Mutating a minibinder against Salibacter GDP-mannose pyrophosphatase

The target was GDP-mannose pyrophosphatase from Salibacter: MDFKVISEKLKYDSFLKIKEGTIEMIDSGKRHNRERVDRPDASVVLIRNIDQNTIVLVEQFRYPTGKKILEAMAGKVDKGESPLDAAIRETREECGYKVKPKNIKHLHSSFSTPGYSSEKFHLFYAEVTNSDKLKNEGGGLDDENEYINVVELPVEVFKEKVDNLELEDTKTLLLGMFLKSNHFSSLL

The starting binder was: GPYDLDDPEDRRLLKADFLDQLDDREARSRARWGGKGSKRAIEKYASNMATLAVLRAEVASWS

Structure prediction before any mutation:
């Protein structure tokens, strides 16, 4: 069943940009109003430190949940930036690791919450070493009020959390399922 | 090569594997939290089933 967008108007314009659109069902001409939140895409990276055999995660307070959430690193794709370049840049900024382009691979891209958001997640897997760690970087950007803790878990502890659904972030669980796949070893 | 959901054969193999993983996690959650009477267990089981529903919807979209 096909629809077309007749019009949109901006209803709220702050950190969140909320629009209301009128859509029309082509066959019947019936019209409906829908709301959307416009968000830039995000790059999300499952990071393994192969020297320590750890997964590099971040933990930060997430206001809508009211608590700290343990997540794979995720950062906004800037205008004019590729998802791959954003993945590398944000891994350095948030986790303090320099990622070589040959050591990061795109896994999948999908909409985060298509029911109301335009945001896509671009999922990556990256391998880093201890020598890739930069002493004076990580923890996010102060001028964006980012308060990010870097948490490294042994791979087997991370896999156990995936198995038991002890991670509260869906994109992180999905990345963990890639890691646990019998077919994933061909990435390495 | 690396798995890529844009490759039809990789997509098929990963989808099957992910569905098996989701079935296992559902079974684990049911065994650990299902049917228990405590408030914590009821909330955890409901939360886990909601999470699995989101993940199943994502994997189902892999055509």
């Amino acid at each position: 069943m096909d629809f077309k967008v007749i019009s949109e108007k901006l209803k709220y314009d702050s950190f969140l940009k909320i629009k209301e659109g009128t859509i029309e069902m082509i066959d019947s001409g019936k019209r409906h109003n829908r709301e959307r939140v416009d968000r830039p895409d995000a790059s999300v990276v499952l990071i393994r430190n192969i020297d320590q055999n750890t997964i590099v995660l971040v933990e930060q307070f997430r206001y809508p949940t009211g608590k700290k959430i343990l997540e794979a690193m995720a950062g906004k794709v800037d205008k004019g930036e590729s998802p791959l370049d954003a993945a590398i840049r944000e891994t350095r900024e948030e986790c303090g690791y320099k990622v070589k382009p040959k050591n990061i691979k795109h896994l999948h891209s999908s909409f985060s919450t298509p029911g109301y958001s335009s945001e896509k997640f671009h999922l990556f897997y990256a391998e880093v070493t201890n020598s890739d760690k930069l002493k004076n970087e990580g923890g996010g950007l102060d001028d964006e009020n980012e308060y990010i803790n870097v948490v490294e878990l042994p791979v087997e502890v991370f896999k156990e959390k995936v198995d038991n659904l002890e991670l509260e972030d869906t994109k992180t669980l999905l990345l963990g399922m890639f890691l646990k796949s019998n077919h994933f070893s061909s990435l390495l | 090569g690396p798995y890529d959901l844009d490759d039809p054969e990789d997509r098929r193999l990963l989808k099957a594997d992910f569905l098996d993983q989701l079935d296992d996690r559902e079974a684990r959650s049911r065994a650990r939290w299902g049917g228990k009477g405590s408030k914590r267990a009821i909330e955890k089981y409901a939360s886990n089933m909601a999470t699995l529903a989101v993940l199943r919807a994502e994997v189902a979209s892999w055509s």

All structures and binding effects described here were computed, and none was measured.

The first design carried R32T and was predicted to perform like the starting binder. R32, on the binder's first helix, had formed a salt bridge with target E166, whereas the shorter, neutral threonine made no lasting contact. The bridge therefore seemed dispensable, and the starting binder remained the current lead.

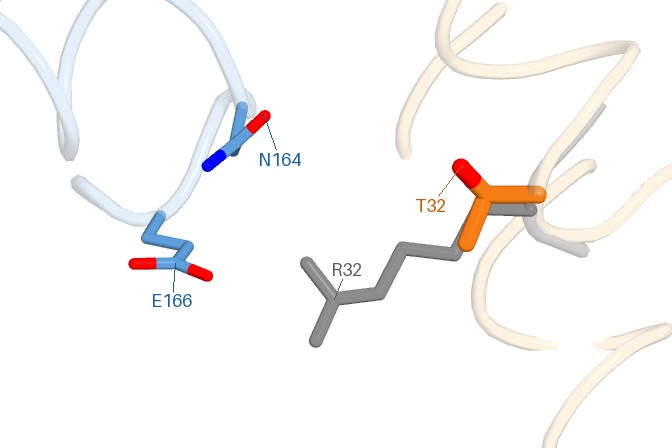
R32T near target N164 and E166, with the old side chain gray, the new one orange and target residues blue. Each close-up shows one of several predicted models, with close polar atoms joined by dashes; the discussion ignores those that don't recur across predictions.

Predicted affinity after R25M, also on the first helix, stood above that of the current lead. The arginine had lain against target V162, D163 and L165, hydrogen bonding to the V162 backbone and pairing with D163, but it also sat near the positive K180. Methionine gave up the polar interactions and kept the packing, while binder Q21 and R28 gained hydrogen bonds to target K180 and N164. A long, uncharged side chain probably suited this partly hydrophobic patch and relieved the repulsion. This design became the current lead.

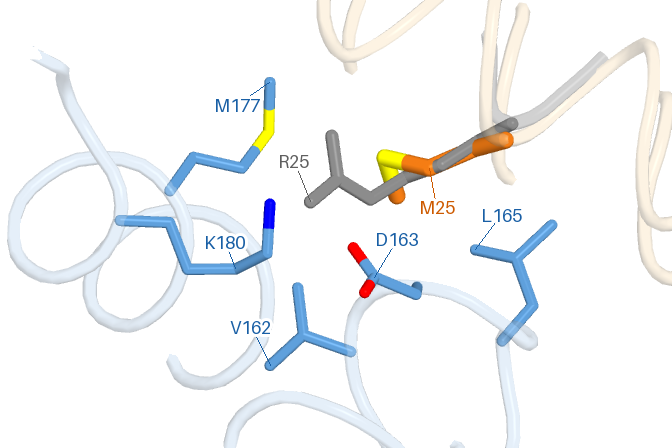
R25M with target V162, D163, L165, M177 and K180.

G1K, at the binder's N-terminus, did essentially nothing to predicted binding. The glycine backbone had hydrogen bonded to target S185, while lysine only grazed H183 and S185. Binder P2 also lost several contacts, so this end appeared to tolerate rearrangement. The mutation was not kept.

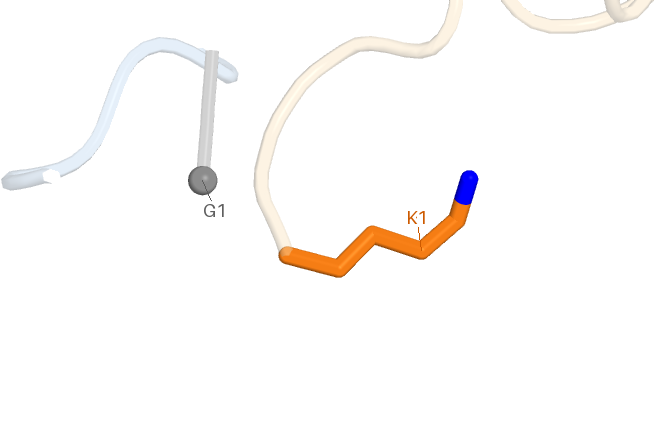
G1K, with the old binder laid onto the new pose and no target residue near enough to draw.

The D17P variant was predicted to bind worse than the current lead. From the first helix, D17 had hydrogen bonded to target S181 and the backbone of N182. Proline held on to neither, and lacking an amide hydrogen, it may also have strained the helix. Aspartate stayed.

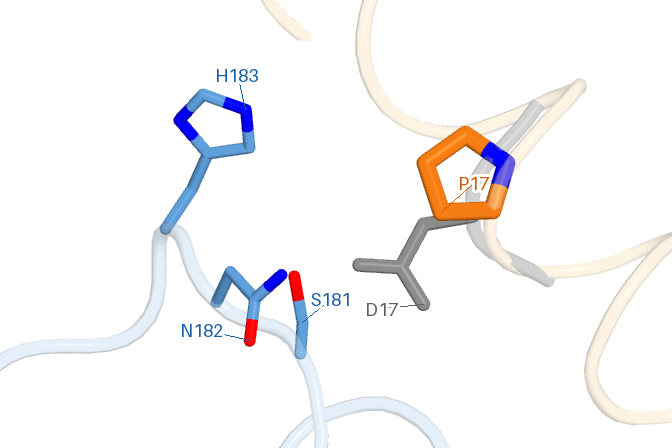
D17P with target S181, N182 and H183.

With P2V, L55A and W62Y together, the binder underperformed the current lead in the prediction. Valine kept the proline's contacts and added a backbone hydrogen bond to target K105. On the second helix, however, L55 had covered target T170 and L173, and alanine scarcely reached L173. In the C-terminal loop, tyrosine still leaned on target H108 but lost tryptophan's hydrogen bond to it and its contact with L174. Thinner hydrophobic packing was a plausible cause, though no single mutation could be blamed.

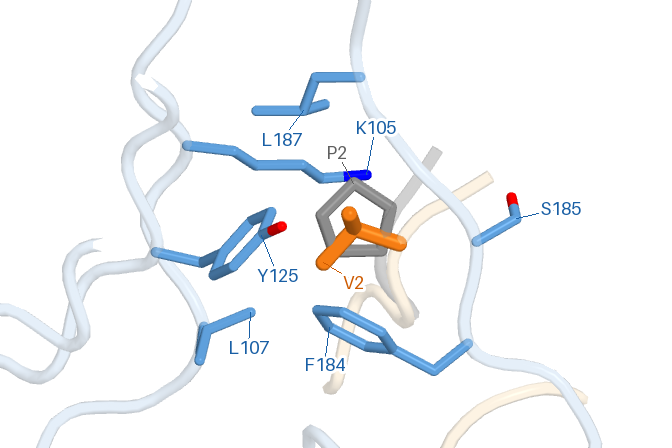
P2V with target K105, L107, Y125, F184, S185 and L187.

Computed affinity after L5G, F18H and S29I fell below that of the current lead. Glycine removed the N-terminal loop's leucine contact with target H108. On the first helix, F18 had nestled among target L174, M177 and F178, and the smaller, more polar histidine let go of L174. Isoleucine reached target L165 where serine had made no lasting contact, but this apparently did not cover the losses. All three were dropped.

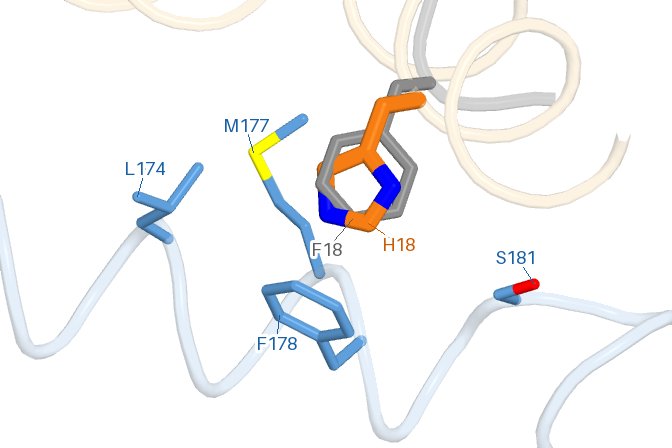
F18H with target L174, M177, F178 and S181.

The combination of L13K, D17H and E58T reduced predicted binding. L13 had only brushed target H183, so lysine had little contact to lose. Histidine lost both of D17's hydrogen bonds, and threonine on the second helix lost E58's bond to target H108 and most of its contact with L174. The loss at position 17 echoed the proline result, although it was not isolated here.

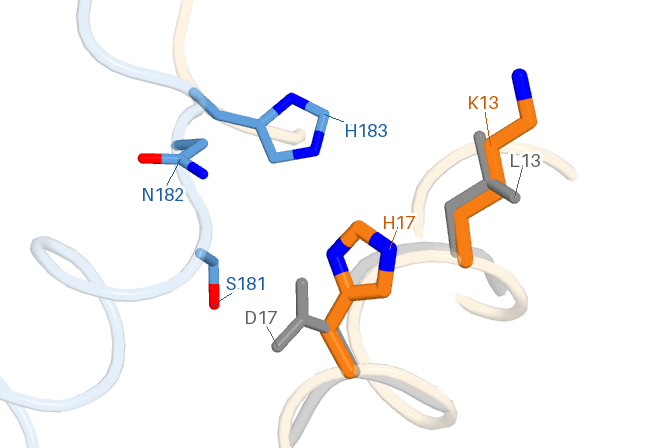
D17H and L13K with target S181, N182 and H183.

The S63N variant was expected to bind about as well as the current lead. Neither serine nor asparagine at the binder's C-terminus engaged the target, which fitted the lack of effect. Serine was retained.

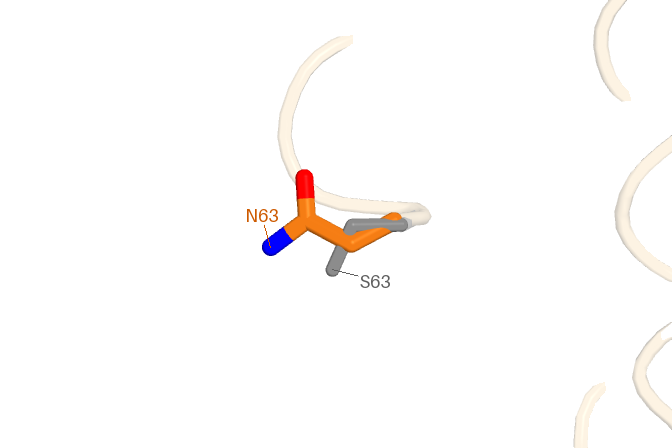
S63N, with no target residue near enough to draw.

Given N48F, L52A and L55R, the binder was predicted to underperform the current lead by a wide margin. All three lay on the second helix, where N48 and L52 had rested against target L165, and L55 against T170 and L173. The variant could not be placed reliably on the target, so its contacts were unknown. Trimming one leucine and putting a charge in place of another may have spoiled this hydrophobic face.

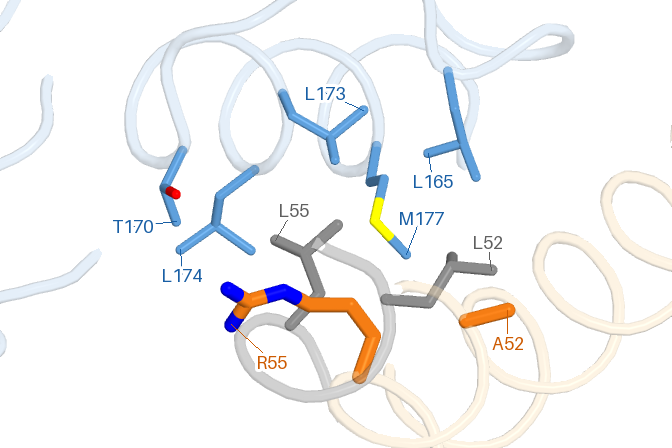
L55R and L52A with target L165, T170, L173, L174 and M177.

Modelled affinity after L5K, K39P and W62M rose above that of the current lead. K5 lay along target H106 and L107, where leucine had met H108. Position 39, on the second helix, stayed clear of the target as either residue. Methionine lost tryptophan's hydrogen bond to target H108 but kept contact with H108 and L174 and also reached F178. Meanwhile, binder Y3 settled against target F178 and F184. Fuller coverage of these aromatic residues may have helped, though the credit could not be divided. All three mutations joined R25M in the current lead.

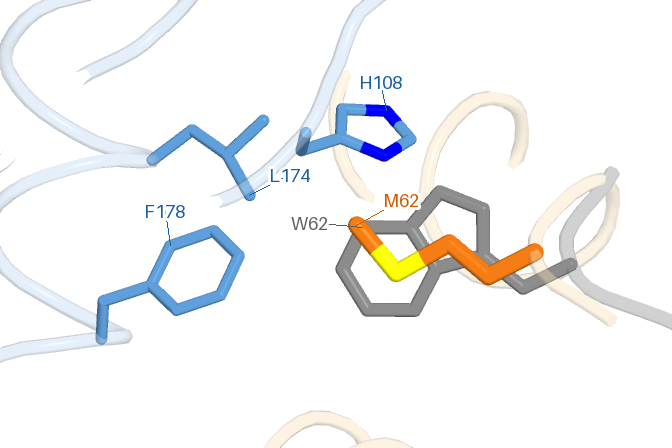
W62M with target H108, L174 and F178.

L13G left predicted binding essentially unchanged. In the current lead, this first-helix leucine lay against target H183, which glycine hardly reached. The contact seemed to be worth little, and the mutation was not carried forward.

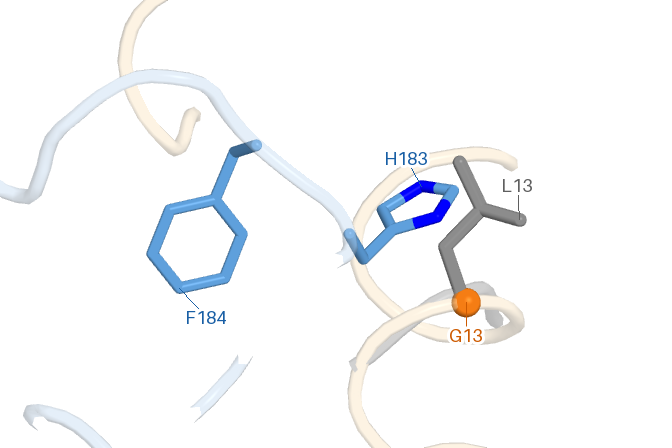
L13G with target H183 and F184.

The Q21N variant was predicted to bind the target worse. Q21, on the first helix, had both lain against target M177 and hydrogen bonded to its backbone. Asparagine, one methylene shorter, lost both interactions and bonded to target D163 instead. Glutamine's reach evidently mattered, since the same amide on a shorter stalk did not substitute for it.

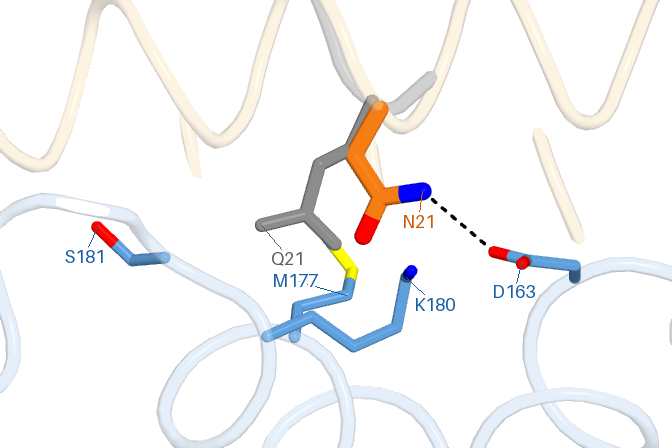
Q21N with target D163, M177, K180 and S181.

With D17T, R28Q and L55V, the binder fell far short of the current lead in the prediction. T17 still touched target S181 but lost the hydrogen bond and the contact with H183. Q28 kept arginine's bond to target N164 but left D163. L55 had by now spanned target T170, L173, L174 and M177, and the shorter valine missed L174. Binder G1 and Y3 also lost contacts. These modest losses may have added up, but they did not clearly explain so large a drop.

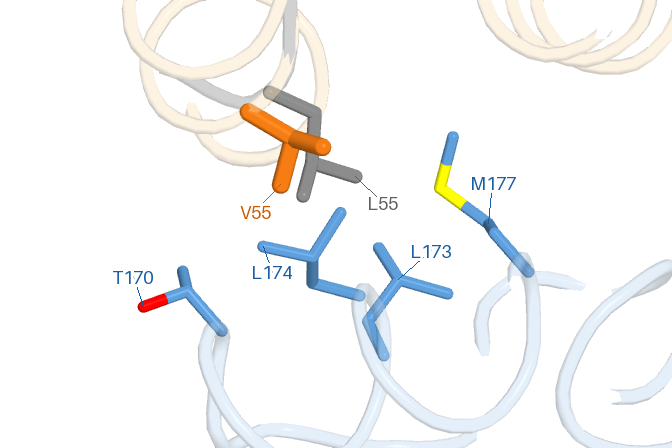
L55V with target T170, L173, L174 and M177.

Predicted affinity after P2V, Y3E and L55Y stood far below that of the current lead. P2 had been only loosely engaged, and valine made no lasting contact. Glutamate lost Y3's packing against target F178 and F184 and its backbone hydrogen bond with S186, while binder G1 came away from target S185. Tyrosine at 55 kept target T170 and L173 but lost L174 and M177. A charge facing phenylalanines and a bulky ring in leucine's place were both plausible culprits.

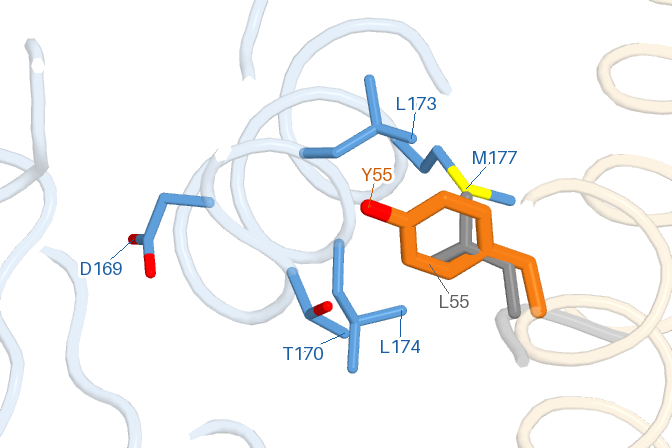
L55Y with target D169, T170, L173, L174 and M177.

R28N made essentially no difference to predicted binding. On the first helix, asparagine preserved the hydrogen bond to target N164 while giving up arginine's contact with D163, suggesting that neither length nor charge was essential there. The current lead was unchanged.

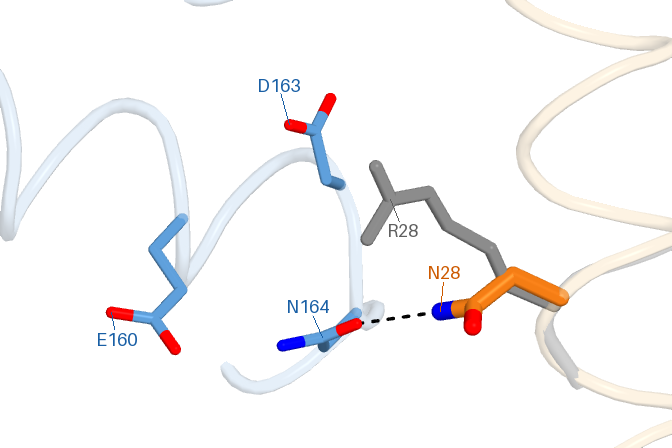
R28N with target E160, D163 and N164.

The best design overall carried L5K, R25M, K39P and W62M, and was predicted to bind far better than the starting binder: GPYDKDDPEDRRLLKADFLDQLDDMEARSRARWGGKGSPRAIEKYASNMATLAVLRAEVASMS

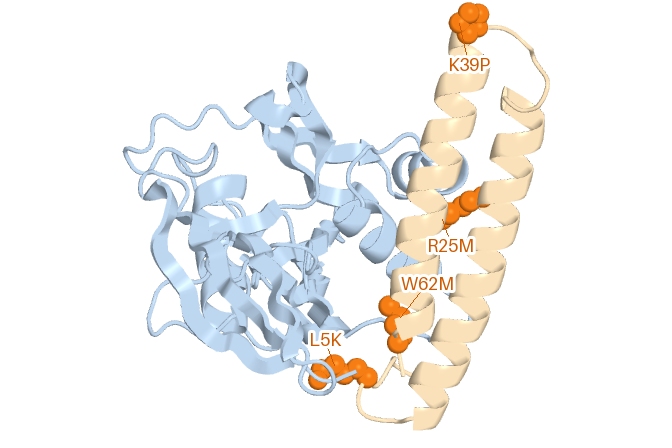
The final complex, with the target pale blue, the binder pale orange and side chains that differ from the start as orange spheres.

The predictions favored hydrophobic cover over the target's helical stretch of T170, L173, L174, M177 and F178, supplied by binder F18, L22, L55 and M62. Binder Y3 and L14 extended that cover to target F184, and N48 and L52 met L165. Every design replacing L55, whether with a smaller, larger or charged residue, fared worse, as did those replacing Y3 or F18, though always alongside other mutations. The clearest single gain came at binder position 25, where methionine was preferred to arginine beside target V162, L165 and K180.

Among the polar contacts, the predictions favored aspartate at binder position 17, hydrogen bonded to target S181, and glutamine at 21, long enough to reach the M177 backbone. E58 at target H108 looked worth keeping, on weaker evidence. Binder positions 1, 13, 28, 32 and 63 each tolerated a substitution without gaining from it. The changes to avoid appeared to be breaking the hydrogen bonds at 17 and 21, thinning the hydrophobic cover, and putting a charge at 3 or 55.